Designing a minibinder against a CinA C-terminal domain-containing protein

The target is a CinA C-terminal domain-containing protein from Actinomycetes.

Target sequence: MQAGERPAATGPVGDQRFGEDHCERSASDLLRVAEGHAVTLAIAESLTGGQVSSTLVGVPGASRVLLGAVVAYATRIKAQVLGVDAAHLERTGPVDRDVALQMARGVRRLLGADLGLATTGVAGPGPADGHPAGTVHIAVVAPWGEVHRELRLSGDRSQIRCGTVLNVIELAVGLLSKEADDVNLVAPQYLQTAD

Starting binder sequence: MRILKIIRIGRYRIVLAEEESASGSNTILPVRLYDDELPDDENGGIVVVFFIENGDEEETLRRQERAAELIVELAESQ

Every structure and every change in binding described here is computed, not measured.

We begin with V49->M, in the binder's fourth strand, and the predicted verdict is that the swap is inconsequential. Neither version can be placed reliably on the target, so there are no contacts to compare. The starting design remains the template, meaning the best design so far, on which the next swap is made.

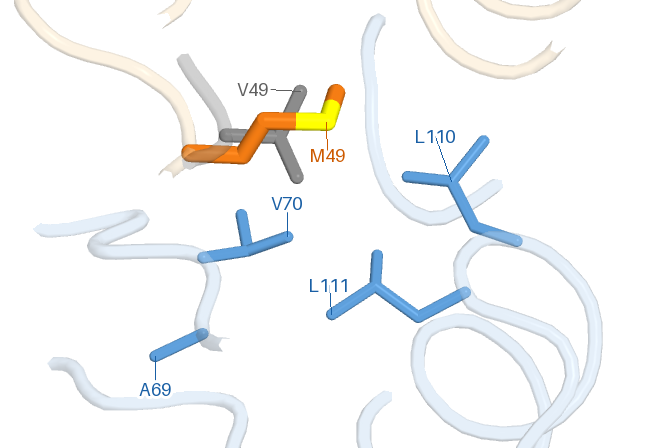
Binder swap V49->M with target A69, V70, L110 and L111, showing the old side chain in gray, the new one in orange and the target residues in blue. Only one of the repeated predictions is pictured each time, with dashes for its possible hydrogen bonds; the text counts only contacts that most of the models share.

With F50->V, the modelled complex seems more loosely bound. The swap trades a large aromatic ring on the same strand for a small branched side chain. Losing hydrophobic surface could be the cost, but both binding modes are too uncertain to confirm it. The template stands.

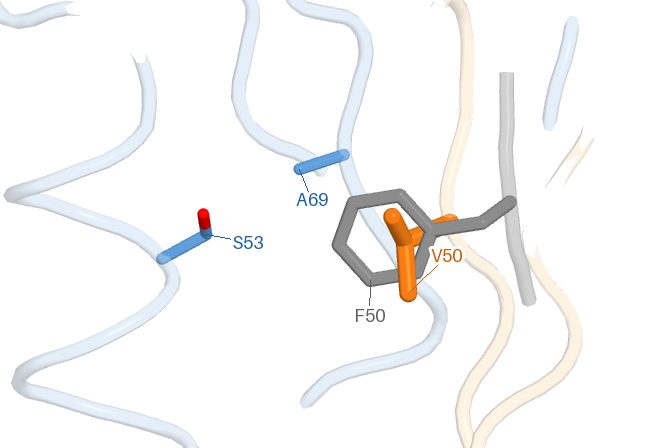
Binder swap F50->V with target S53 and A69.

In the event of I46->L, predicted affinity for the target increases. The binder now settles into a defined position, with L46, also in the fourth strand, forming a backbone-to-backbone hydrogen bond with target Y73. Leucine branches one carbon farther from the main chain than isoleucine, which may leave room for the two chains to meet. This variant becomes the template.

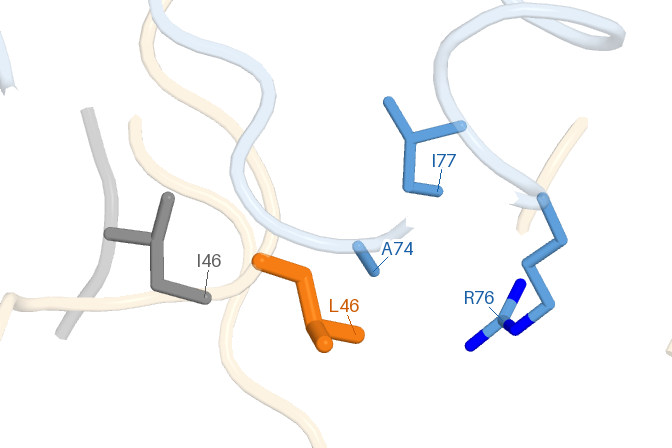
Binder swap I46->L with target A74, R76 and I77, the old binder superimposed on the new pose.

For the binder carrying F51->W, computed association is disfavored relative to the template. F51 rests against L111 in a target helix, whereas with tryptophan the binder has no dependable placement. The larger double ring may not fit the space beside the strand. We keep phenylalanine.

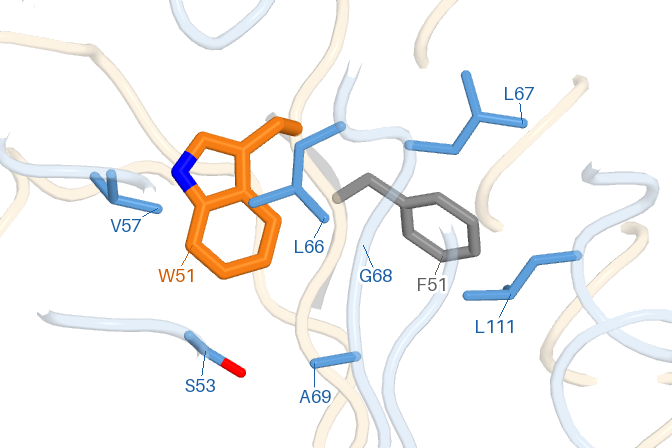
Binder swap F51->W with target S53, V57, L66, L67, G68, A69 and L111.

If V49->S is tested, it is expected to come out level with the template. Valine packs against V70 in a target strand, while the smaller, polar serine only grazes target A69 and V70. Binder L46 gains packing against target Y73, which might offset the loss. The swap is not carried forward.

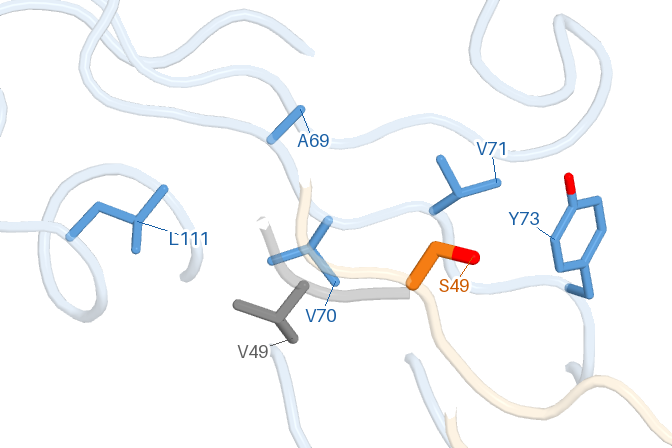
Binder swap V49->S with target A69, V70, V71, Y73 and L111.

In terms of predicted binding, V48->Q makes the binder superior to the template. Glutamine keeps this strand position's backbone hydrogen bond to target V71 but gives up valine's packing against it, and binder L46 loses its backbone bond to target Y73. These contacts do not explain the improvement. Q48 joins L46 in the template.

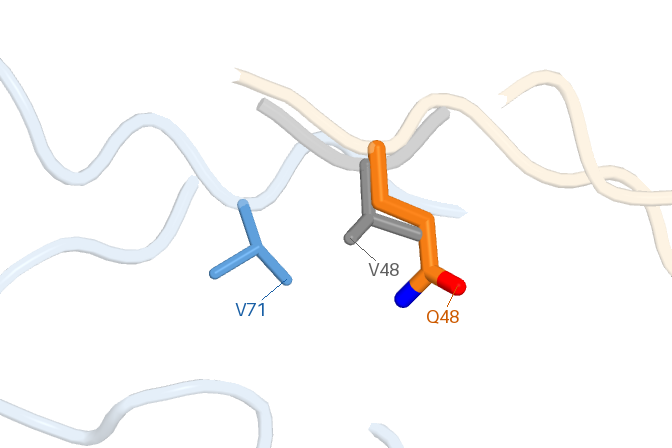
Binder swap V48->Q with target V71.

The next round tries N43->Y, and the computed verdict is strongly beneficial. Asparagine in this binder loop has no lasting contact with the target. Tyrosine lies against target loop residues G49 and Y73 and hydrogen-bonds to target R157. Elsewhere, binder E42 gains a salt bridge to that arginine, and binder S23 gains a hydrogen bond to the backbone of target G58.

Tyrosine plausibly suits this spot because it combines a flat ring, able to approach a glycine closely, with a polar tip that can accept a hydrogen bond from arginine. Y43 enters the template.

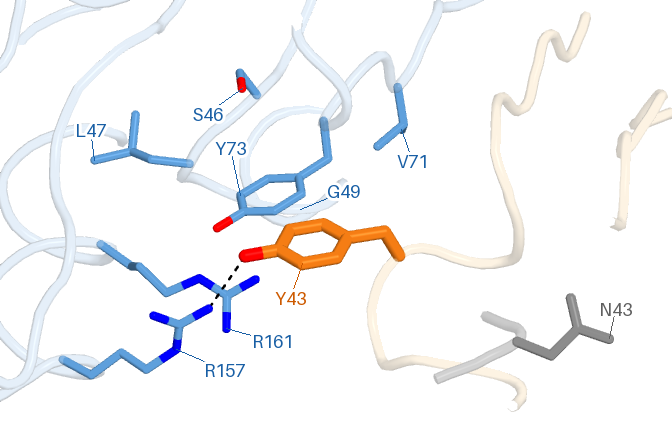
Binder swap N43->Y with target S46, L47, G49, V71, Y73, R157 and R161, the old binder superimposed on the new pose.

With I52->P, the modelled complex seems about as tightly bound. Isoleucine, in the fourth strand, touches target V57, S63 and L66 and shares a backbone hydrogen bond with target L67. Proline, which lacks an amide hydrogen, loses that bond and the V57 contact. Binder F50 also leaves target V57 and G68, and binder R63 loses its hydrogen bond to target L111. A new bond from the backbone of binder E53 to target S63 may compensate, though it hardly explains an even result. The template keeps isoleucine.

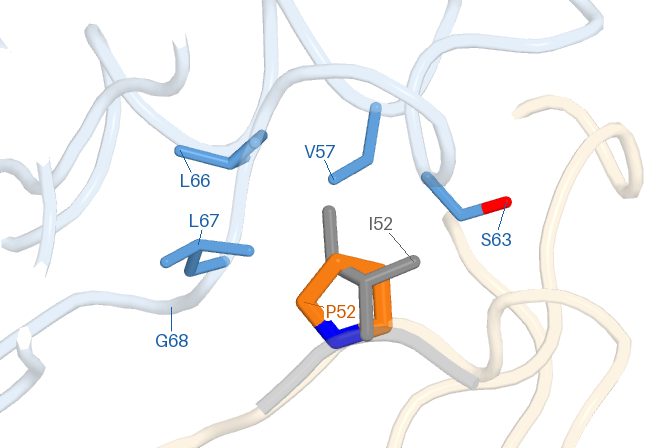
Binder swap I52->P with target V57, S63, L66, L67 and G68.

With L74->I, in the binder's helix, affinity is expected to decrease. Leucine packs against target Q80, and isoleucine reaches both Q80 and V81. However, binder S23 and N26 lose their hydrogen bonds to the backbone of target G58 and V59, respectively, and binder S25 comes away from target P60. The local gain appears to be outweighed by these losses, and leucine stays.

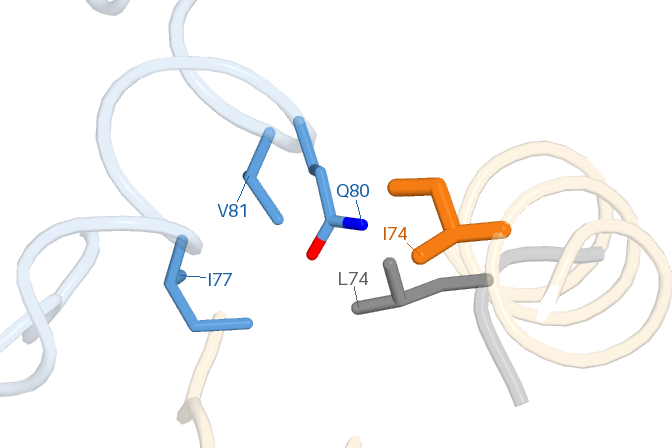
Binder swap L74->I with target I77, Q80 and V81.

For the binder carrying N26->H, predicted association is on par with the template. This loop asparagine hydrogen-bonds to the backbone of target V57 and V59. Histidine bonds to the backbone of target V57, A62 and S63, and packs against those residues and P60. Meanwhile binder S21 loses touch with target V57, and binder S23 with target G58. The gains and losses seem to cancel, and the template is unchanged.

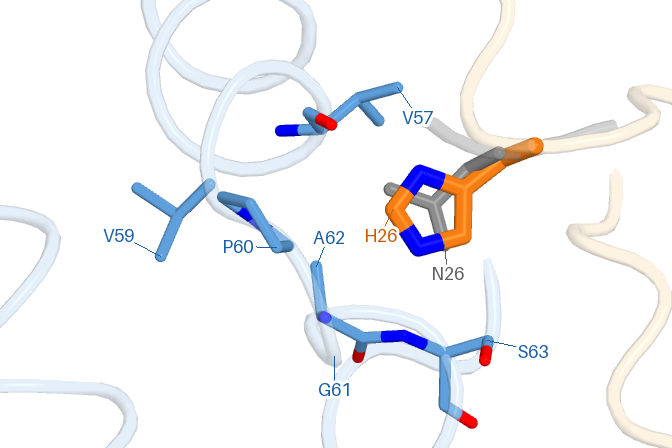
Binder swap N26->H with target V57, V59, P60, G61, A62 and S63.

If I71->Y is tested, it is predicted to come out far behind the template. Isoleucine, in the binder's helix, only brushes target V81, yet with tyrosine no clear binding mode emerges. A light contact need not mean spare room, and the ring may crowd either the interface or the binder's own fold. The swap is discarded.

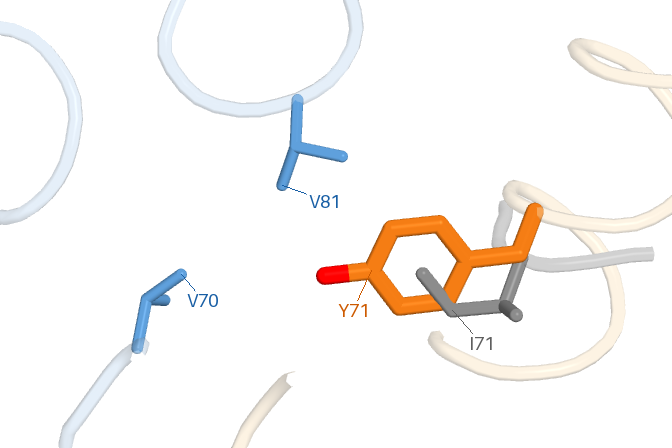
Binder swap I71->Y with target V70 and V81, the variant superimposed on the earlier design's pose.

In terms of modelled binding, L46->D makes the binder far inferior to the template. Leucine now sits in faint contact with target V71, R76 and I77. Aspartate forms a salt bridge with R76, but binder S23, S25 and N26 lose contacts with target G58, P60 and V59, respectively. The charge may shift the binder at the expense of that loop. We retain L46.

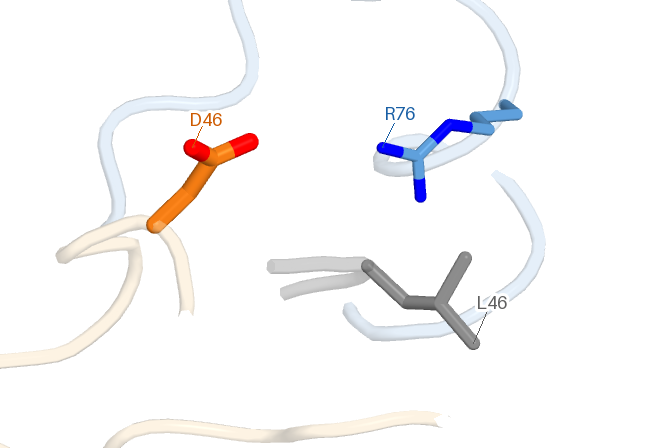
Binder swap L46->D with target R76, the old binder superimposed on the new pose.

The following round tries I71->W, and the predicted verdict is strongly detrimental. Isoleucine's glancing contact with target V81 gives way to an uncertain placement of the whole binder. This echoes the tyrosine result and supports the inference that this helix position cannot house a large ring. I71 remains.

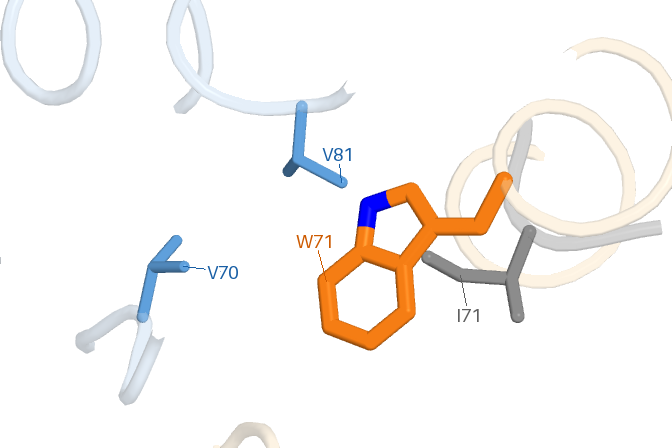
Binder swap I71->W with target V70 and V81, the variant superimposed on the earlier design's pose.

With L46->I, the computed complex seems far more loosely bound. Although leucine only skims target V71, R76 and I77, restoring the starting residue leaves the binder without a settled position, even with Y43 and Q48 present. The two side chains are isomers, so shape is the likely cause. The template keeps leucine.

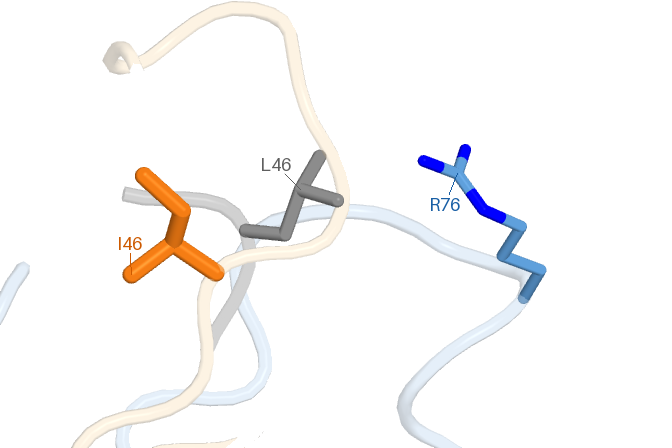
Binder swap L46->I with target R76.

In the event of F51->S, predicted affinity falls steeply. Serine removes the ring that rests on target L111, and the complex can no longer be modelled with confidence. Taken with the tryptophan round, this suggests a need for a hydrophobic group of about phenylalanine's size. F51 stays.

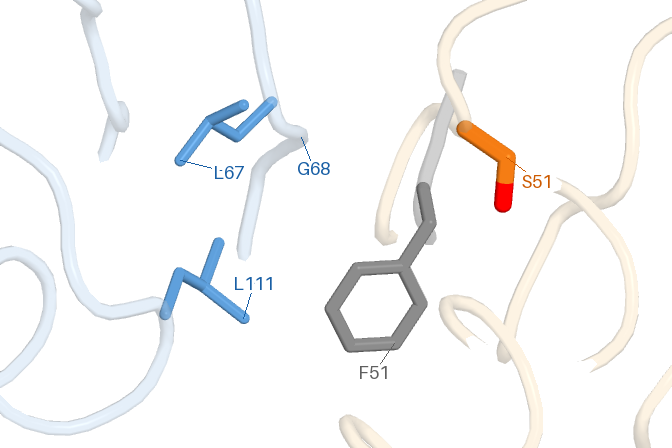
Binder swap F51->S with target L67, G68 and L111.

For the binder carrying Y43->L, modelled association is strongly disfavored relative to the template. Leucine still meets target Y73 but loses the packing against target G49 and the hydrogen bond to target R157. Binder E42 loses its salt bridge too, and new packing between binder R63 and target L67 does not make up the difference. Hydrophobicity alone seems insufficient here, and tyrosine is retained.

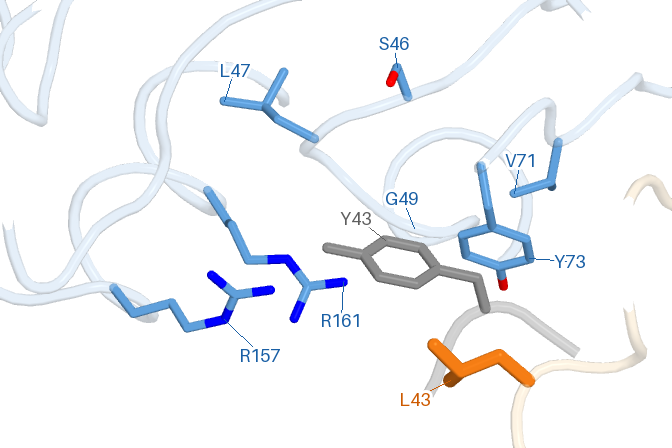
Binder swap Y43->L with target S46, L47, G49, V71, Y73, R157 and R161.

If V49->A is tested, it is expected to finish far behind the template. Valine packs against target V70, and trimming it to alanine leaves the binding mode unresolved. Lost bulk is an incomplete explanation, because the small serine is tolerated in an earlier template. Either serine's hydroxyl or the intervening swaps could account for the difference. We keep valine.

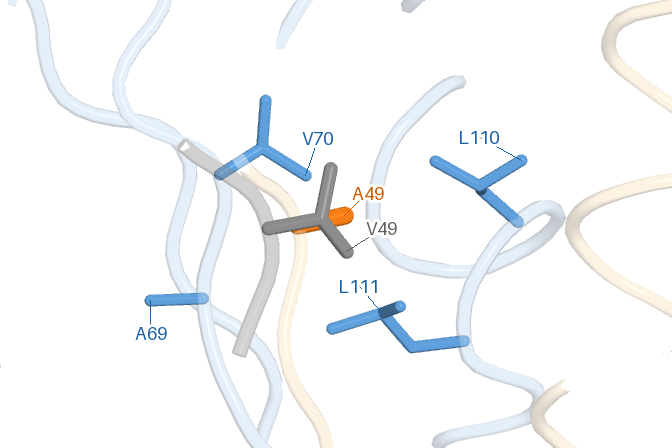
Binder swap V49->A with target A69, V70, L110 and L111.

In terms of computed binding, N54->T makes the binder far inferior to the template. Asparagine, in the loop after the fourth strand, packs against target S63, which threonine scarcely reaches. Threonine's branching might disturb the loop, but the contacts alone do not explain so large a drop. The swap is dropped.

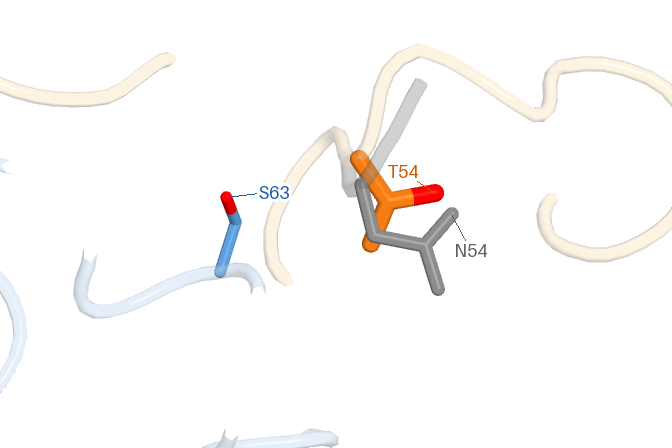
Binder swap N54->T with target S63.

The best design overall carries I46->L, V48->Q and N43->Y. It is predicted to bind far better than the starting design, with a confidently modelled interface.

Final binder sequence: MRILKIIRIGRYRIVLAEEESASGSNTILPVRLYDDELPDDEYGGLVQVFFIENGDEEETLRRQERAAELIVELAESQ

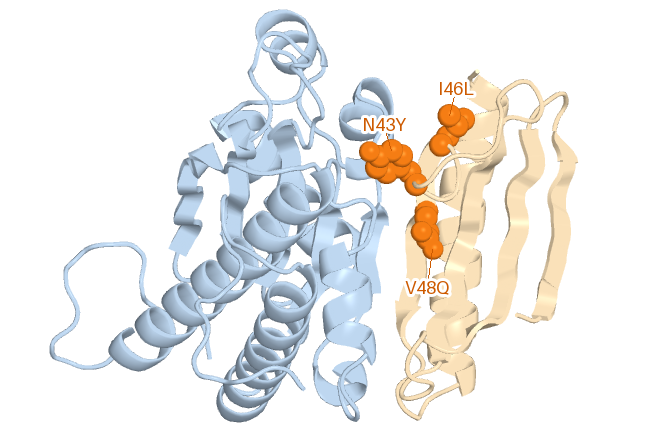
The whole final complex, with the target in pale blue, the binder in pale orange and the side chains that differ from the start as orange spheres.

Against this target, the predictions favor a binder strand that pairs with the target's backbone, through hydrogen bonds from binder Q48, F50 and I52 to target V71, A69 and L67, respectively. Hydrophobic side chains support the pairing: binder V47 meets target I77, binder V49 meets target V70, binder F50 and I52 meet target V57, and binder F51 meets target L111. Phenylalanine is preferred at binder positions 50 and 51, leucine at 46 and, for unclear reasons, glutamine over valine at 48.

Around that strand, the predictions favor an aromatic ring with a hydrogen-bonding tip at binder position 43, beside an acidic E42 that shares target R157 with it. They also favor keeping the binder's polar loop, S21 to N26, against target V57 to P60.

They disfavor large rings at binder position 71, isoleucine or aspartate at 46, tryptophan or serine at 51, leucine at 43, alanine at 49, valine at 50, threonine at 54 and isoleucine at 74. A new local contact, even a salt bridge, has to be weighed against what the rest of the predicted interface gives up.